The target is a STAS/SEC14 domain-containing protein from Pontibacter: MSDHNLKFKEIKQNKFLTMSFAKQQKLLWNEWRGSILSEQLRENIFFACEFILANDVECMLADYVKMHAPSLSDQVWIATHSAELLQHRKLVRVANLLAQDVFQQKAIETIHEKASTVPLPCETREFLSMQEAMEWLLKEK

Starting antibody Fv, with heavy (HC) and light (LC) chains each numbered sequentially: VH: QVQLVQSGAEVKKPGASVKVSCKAFGYTLTNSFIHWVRQAPGQGLEWVGWINFDTGGARYAQKFQGRVTMTRDTSISTAYMELSRLRSDDTAVYYCARQEDFLSPYFDSWGQGTMVTVSS VL: DIQMTQSPSSVSASVGDRVTIACQASQYIFGQLNWYQQRPGKAPQLLIYKVSNLASGVPSRFSGSGSGTDFTLTINSLQPEDFATYYCQQFSPSASTFGGGTKLEIK

Modelled complex:
């Protein structure tokens, strides 16, 4: 981790999301928190997807450790709109950092399954350890 | 004080290409995006695309995909738009516009415009 | 792509009048709606950003409002320099779009 000289700059912070970007590594860290109302969840997802497109993000840490599972309707919305918004990007790796929460883990799985209807050229893996997630994200591409 | 200055008017035949330049004076383009917007005579504004001045990455409106290329030269603070396979309906004034950074979702500065005329 | 429908396409008004211009998005937008003023023969200039924020140097007689899909530009007490074409813009890195414009003419 320290070997990679990571310098994160905060892009956005609100009650539900902290976004930080390490420009040299093209690594985005999205830290989600709490029980997020549908409107704010969708707005933050849209913002994150637009950032990925505009800034040539290659790797993303999707940090769900402190997040409660979204509603089923929100899971469907995320899957449908995230895949469409990200079709034209350079994202190659996504690490999903999960809580020890079966409902959250199932929600993330459902989103991934529904999003797979749009082919995306990135590799996604799930982790329970921040250290392991970062090591995998920062491997030579 | 702060200006975007574009290259001069161009007259082209159908099938040719045109390359318009946009140079920044009085400020840096670090963290900035340069957008291109065109306006056919008597018509409204039409977004063409943008280039991220830091990364060189670009995105184009679907209508122009395959015919437009945007580039930049950071050493002279200049962005370029090249449009190929020109048609008569590409006749328009082409503007460059600055988005200061990602958190500023608006164009705070515009070039003076470059008239491109496509005629046989 | 989000379509922006602007109305009216033109309006005739006198100095001192109050004018309202509407802009409607084809789907919900997250407050990234801007207004530009274009005088004849000139480049557009930023007038209002993010729905309701006046750009630097813009007189307080201009105001913007709205949310979701419906947005409004209001000019109170028109001045001679306000006769121009006005464009709304939905800003997006994926596909920014402009309204068709509203030409404001002297009556």
């Amino acid at each position: 981790m320290s070997d990679h000289n990571l310098k994160f700059k905060e892009i956005k912070q609100n009650k539900f999301l902290t976004m930080s970007f390490a420009k040299q590594q093209k690594l985005l860290w999205n830290e989600w928190r709490g029980s997020i109302l549908s409107e704010q969840l969708r707005e933050n997802i849209f913002f994150a997807c637009e950032f990925i497109l505009a800034n040539d993000v290659e790797c993303m840490l999707a940090d769900y450790v402190k997040m409660h599972a979204p509603s089923l309707s929100d899971q469907v919305w995320i899957a449908t709109h995230s895949a469409e918004l990200l079709q034209h990007r350079k994202l190659v790796r996504v690490a999903n950092l999960l809580a020890q929460d079966v409902f959250q883990q199932k929600a993330i799985e459902t989103i991934h399954e529904k999003a797979s209807t749009v082919p995306l050229p990135c590799e996604t893996r799930e982790f329970l350890s921040m250290q392991e997630a970062m090591e995998w994200l920062l491997k030579e591409k | 004080q702060v200006q975007l200055v574009q290259s001069g008017a161009e007259v082209k035949k159908p099938g040719a290409s045109v390359k318009v330049s946009c140079k920044a004076f009085g400020y840096t383009l670090t963290n900035s995006f340069i957008h291109w917007v065109r306006q056919a005579p008597g018509q409204g504004l039409e977004w063409v695309g943008w280039i991220n001045f830091d990364t060189g990455g670009a995105r184009y409106a679907q209508k122009f995909q395959g015919r437009v290329t945007m580039t930049r030269d950071t050493s002279i603070s200049t962005a370029y738009m090249e449009l190929s396979r020109l048609r008569s309906d590409d006749t328009a004034v082409y503007y460059c516009a600055r988005q200061e950074d990602f958190l500023s979702p608006y164009f705070d500065s515009w070039g003076q415009g470059t008239m491109v005329t496509v005629s046989s | 792509d989000i379509q922006m429908t602007q109305s009216p396409s033109s309006v005739s008004a006198s100095v001192g009048d109050r004018v309202t211009i509407a802009c409607q998005a084809s789907q919900y937008i997250f407050g990234q709606l801007n207004w530009y003023q274009q005088r004849p023969g000139k480049a557009p200039q930023l007038l209002i950003y993010k729905v309701s924020n006046l750009a630097s140097g813009v007189p307080s007689r201009f105001s913007g409002s709205g949310s979701g899909t419906d947005f409004t530009l209001t000019i109170n007490s028109l001045q001679p320099e306000d006769f121009a074409t006005y464009y709304c813009q939905q800003f997006s890195p994926s596909a920014s779009t402009f309204g068709g414009g509203t030409k404001l003419e002297i009556k």

All structures and outcomes described here are computed, and none has been tested experimentally.

Round 1 introduces HC Asn52Gly in CDR-H2. Once this mutation is made, the antibody is predicted to grip the target far more loosely than the starting design, which remains the baseline. The asparagine forms a hydrogen bond to the backbone of target Ala54, whereas the glycine variant cannot be placed on the target with confidence. Glycine has no side chain and adds flexibility, so the loop has plausibly lost an anchor.

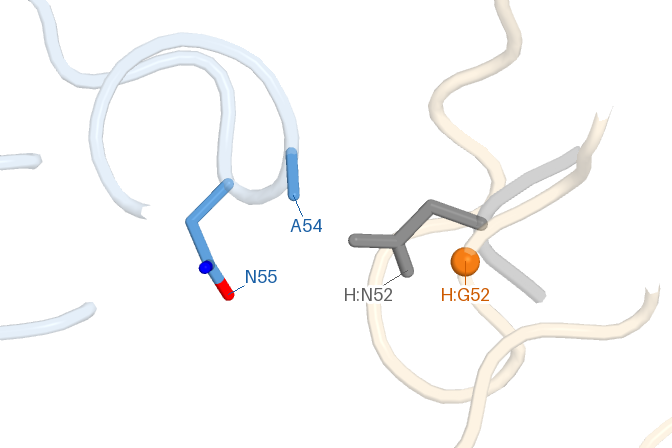
HC Asn52Gly with target Ala54 and Asn55; close-ups show the old side chain in gray, the new one in orange and target residues in blue. Dashes in these pictures mark polar contacts in a single prediction; a bond that most other predictions lack is treated as absent in the text.

In round 2, LC Ser94Ala in CDR-L3 makes for a better predicted binder and joins the baseline. Serine only grazes target Leu53, while alanine grazes both Leu53 and Leu85. Removing a hydroxyl beside two leucines may suit these nonpolar surroundings, although such light contacts do not fully explain the gain.

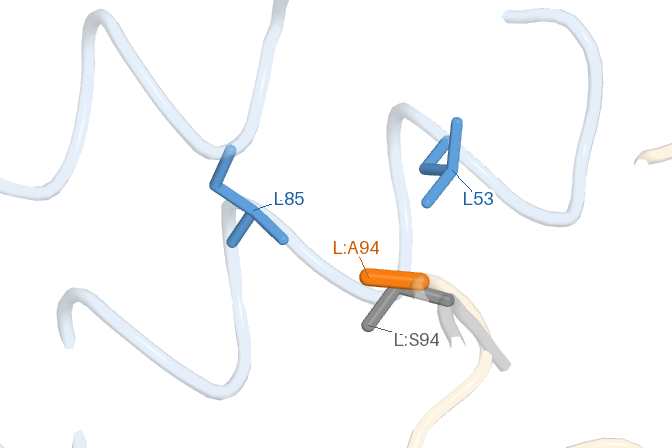
LC Ser94Ala with target Leu53 and Leu85.

In round 3, LC Gln32Met in CDR-L1 is predicted to roughly preserve the baseline's affinity and is not retained. Glutamine lies at the edge of contact with target Glu50, and methionine makes no persistent contact. There appears to be little to lose here, and the nonpolar replacement adds nothing.

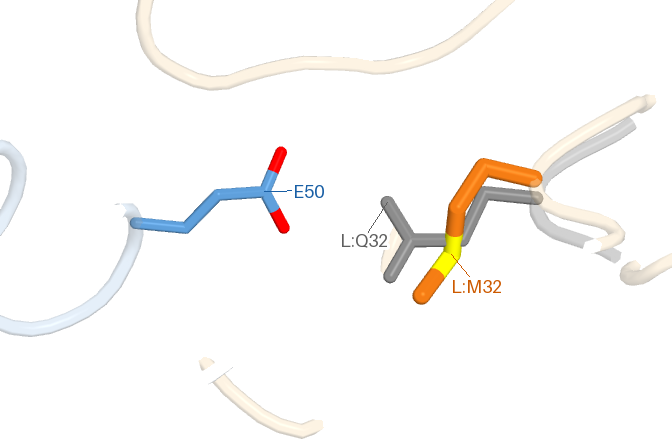
LC Gln32Met with target Glu50.

Round 4 tests LC Pro93Phe in CDR-L3. Judged against the baseline, it confers greatly improved binding in the model and is carried forward alongside LC Ser94Ala. Proline rests against target Glu50 and Ala54. Phenylalanine keeps both contacts, extends to target Leu53 and forms a backbone hydrogen bond to Glu50. Elsewhere, LC Gln32 now settles against target Phe46. The larger ring probably covers more of this helical surface, and replacing proline also frees a backbone NH and relaxes the loop's geometry. Which of these effects matters most is unresolved.

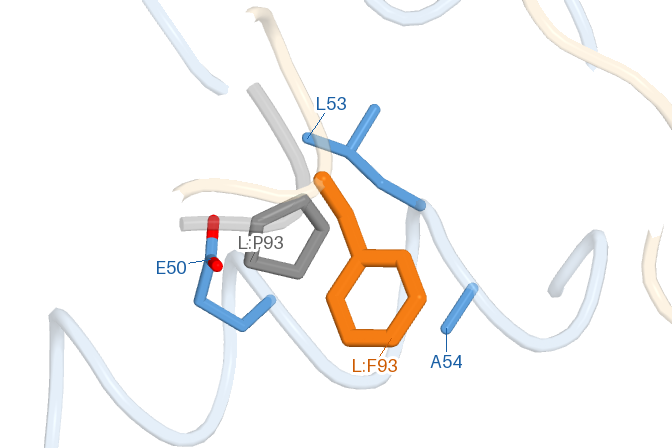
LC Pro93Phe with target Glu50, Leu53 and Ala54.

Round 5 compares HC Leu103Asp, in CDR-H3, with the baseline. The computed outcome is essentially flat for binding, and leucine stays. Leucine lies against target Phe47, which the shorter, charged aspartate only brushes. That this hydrophobic contact can fade without evident cost suggests it contributes little.

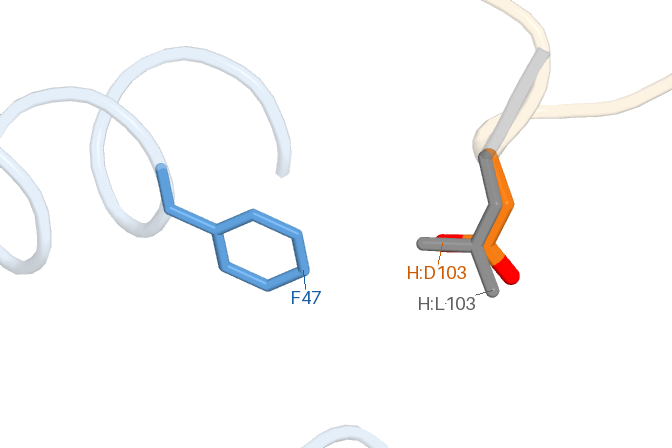
HC Leu103Asp with target Phe47.

Round 6 introduces HC Asn52Met. With this mutation, the antibody is expected to hold the target far more loosely than the baseline does, so asparagine is kept. The hydrogen bond to the backbone of target Ala54 disappears, methionine finds no stable contact, and the antibody shifts on the target. Since both glycine and a long nonpolar side chain fare badly, the likely requirement is the hydrogen-bonding amide, which neither supplies.

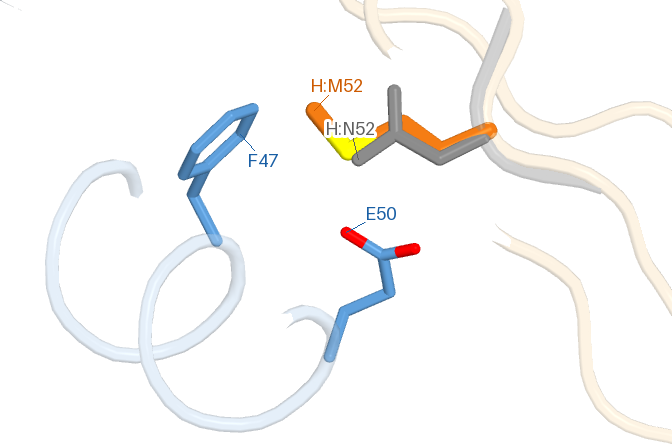
HC Asn52Met with target Phe47 and Glu50, with the previous antibody superimposed on the new pose.

In round 7, HC Gly57His in CDR-H2 makes for a largely unchanged binder in the prediction and is set aside. Glycine makes marginal contact with Asp56, in a target loop. Histidine also reaches target Leu53 and Lys90, but every contact remains slight. The position seems peripheral, with room for a ring but little for it to engage.

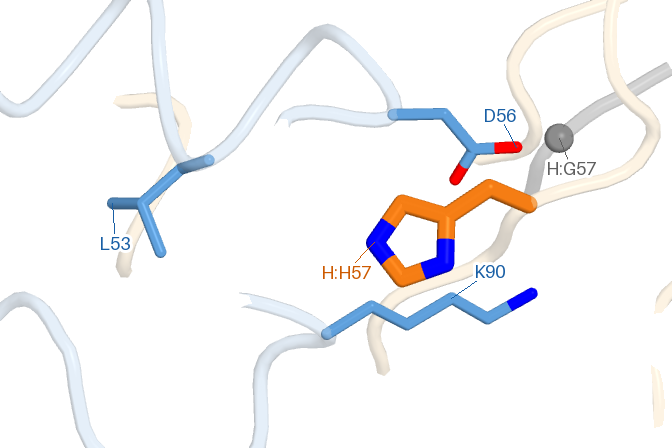
HC Gly57His with target Leu53, Asp56 and Lys90.

In round 8, HC Leu103Arg is predicted to leave affinity near that of the baseline and is not adopted. Packing against target Phe47 gives way to a hydrogen bond from arginine to the backbone of target Ile11. One interaction may offset the other. However, leucine, aspartate and arginine all perform similarly, so the simpler inference is that binding depends little on this side chain.

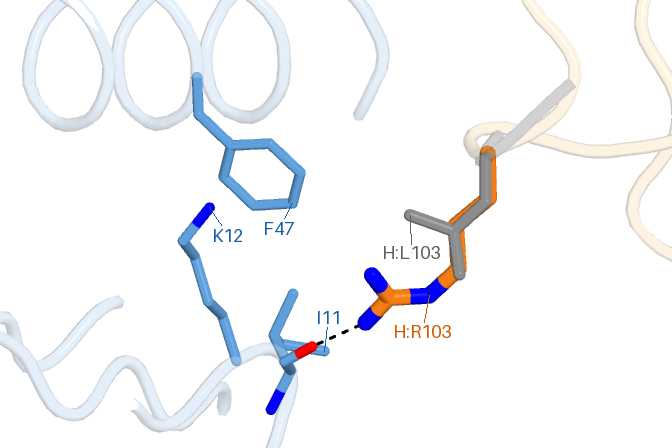
HC Leu103Arg with target Ile11, Lys12 and Phe47.

Round 9 tests HC Phe102Trp in CDR-H3. Relative to the baseline, it confers no appreciable change in modelled binding, and phenylalanine remains. The phenyl ring sits against target Phe47, Glu50, Phe51 and Ala54. Tryptophan retains the aromatic partners and adds target Ile11, but no longer packs against Glu50 or Ala54. The larger ring appears to redistribute contact without improving the fit.

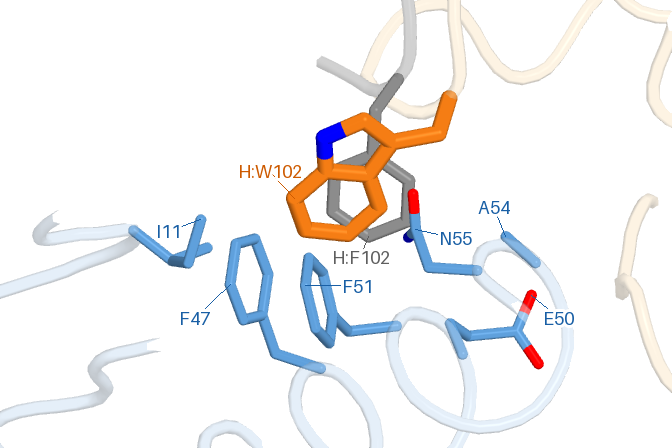
HC Phe102Trp with target Ile11, Phe47, Glu50, Phe51, Ala54 and Asn55.

Round 10 compares HC Phe33Tyr, in CDR-H1, with the baseline. The computed effect on binding is about neutral, and the mutation is dropped. Both rings lie against target Ala54, and tyrosine adds hydrogen bonds to that residue's backbone and to target Asn55. These bonds may only repay the cost of removing water from the polar groups involved.

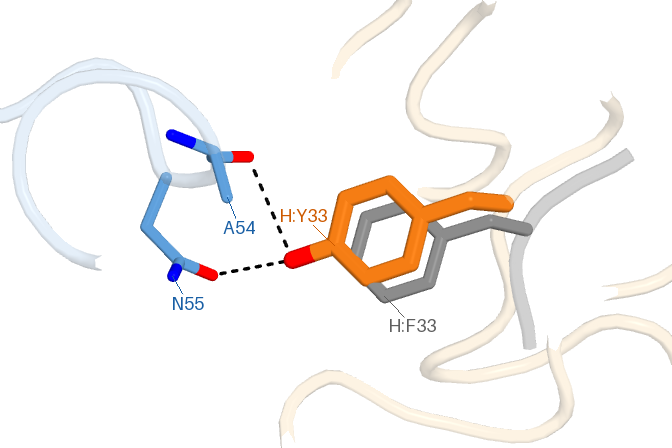
HC Phe33Tyr with target Ala54 and Asn55.

Round 11 introduces LC Phe93Gln. Once it is made, the predicted grip on the target is far looser than that of the baseline, which keeps phenylalanine. The baseline residue covers target Glu50, Leu53 and Ala54 and makes a backbone hydrogen bond to Glu50, whereas the glutamine variant yields no reliable binding orientation. Glutamine also has a backbone NH, so the benefit in round 4 probably depends on the large nonpolar ring and not merely on removing proline.

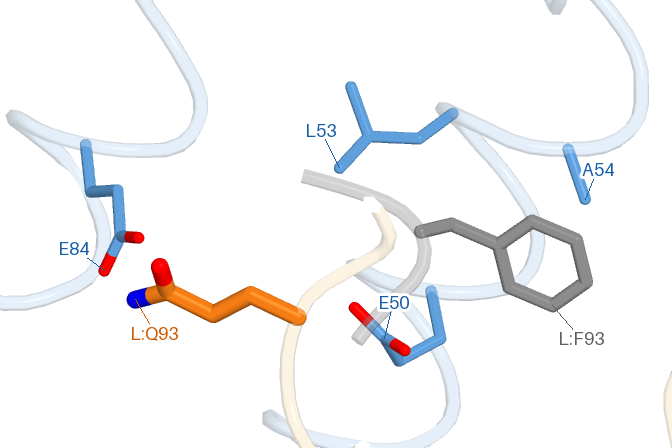
LC Phe93Gln with target Glu50, Leu53, Ala54 and Glu84, with the variant superimposed on the earlier design's pose.

In round 12, HC Phe102Asn makes for a binder predicted to be about equal to the baseline and is not carried forward. Of the ring's packing partners, target Phe47, Glu50, Phe51 and Ala54, asparagine keeps only Phe51. The contacts do not explain why this loss is tolerated. Together with the tryptophan result, it suggests that an extensively packed residue need not be essential.

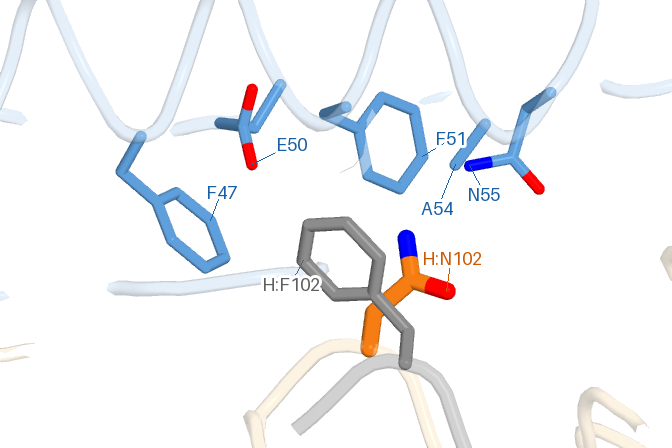
HC Phe102Asn with target Phe47, Glu50, Phe51, Ala54 and Asn55.

In round 13, HC Phe33Leu is predicted to reduce affinity sharply relative to the baseline and is rejected. Phenylalanine presses against target Ala54, while leucine has no lasting contact. The effect reaches the other chain, where LC Phe93 loses its packing against target Leu53. Because tyrosine is tolerated and leucine is not, the reach and flat shape of an aromatic ring seem to matter more than hydrophobicity alone.

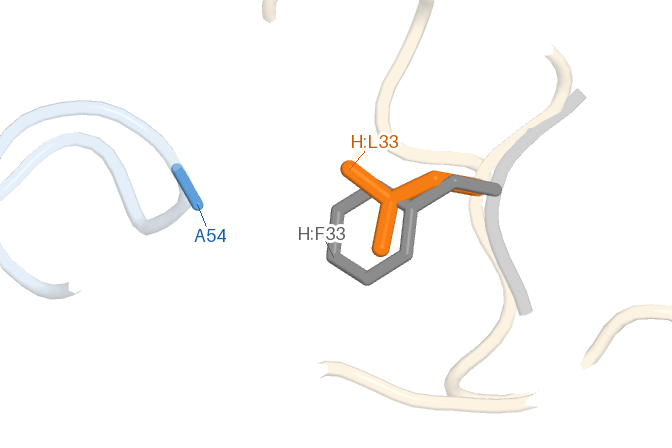
HC Phe33Leu with target Ala54.

Round 14 tests HC Arg59Trp in CDR-H2. Judged against the baseline, it confers essentially no change in predicted binding, and arginine stays. Arginine only skims target Leu53, whereas tryptophan packs against it. The added contact may be redundant, since HC Trp50 and LC Phe93 already cover that leucine in the baseline.

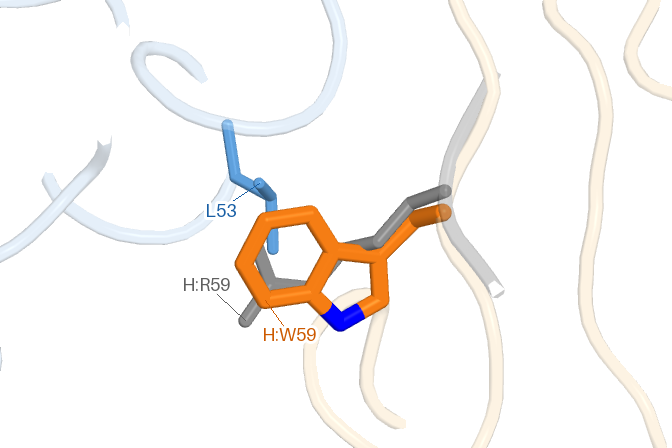
HC Arg59Trp with target Leu53.

The best design overall carries LC Ser94Ala and LC Pro93Phe, has a confidently modelled interface and is predicted to bind far better than the starting antibody: VH: QVQLVQSGAEVKKPGASVKVSCKAFGYTLTNSFIHWVRQAPGQGLEWVGWINFDTGGARYAQKFQGRVTMTRDTSISTAYMELSRLRSDDTAVYYCARQEDFLSPYFDSWGQGTMVTVSS VL: DIQMTQSPSSVSASVGDRVTIACQASQYIFGQLNWYQQRPGKAPQLLIYKVSNLASGVPSRFSGSGSGTDFTLTINSLQPEDFATYYCQQFSFAASTFGGGTKLEIK

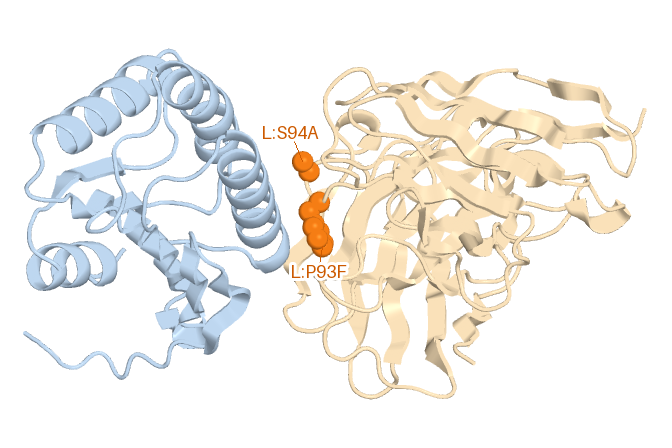
The final complex, with the target in pale blue, the antibody in pale orange and the side chains introduced by LC Pro93Phe and LC Ser94Ala as orange spheres.

The predictions favor a binder that surrounds the target's helical patch at Glu50, Leu53 and Ala54 with aromatic rings and secures it with a hydrogen bond to the Ala54 backbone. Among the residues tried, this means phenylalanine at LC 93, phenylalanine or tyrosine at HC 33, and asparagine at HC 52, with alanine preferred to serine at LC 94. HC Trp50 also covers this patch, LC Ser92 hydrogen-bonds to target Glu50, and LC Phe30 lies against target Arg42, Glu43 and Phe46, although no round tests these three antibody residues. LC Gln32 also meets target Phe46, but is varied only before that contact appears.

HC 57, 59, 102 and 103 tolerate the substitutions tried without predicted gain, even where these add contacts. The changes the predictions argue against are removing the amide at HC 52, replacing the ring at HC 33 with a smaller aliphatic side chain, and exchanging the ring at LC 93 for a flexible polar one.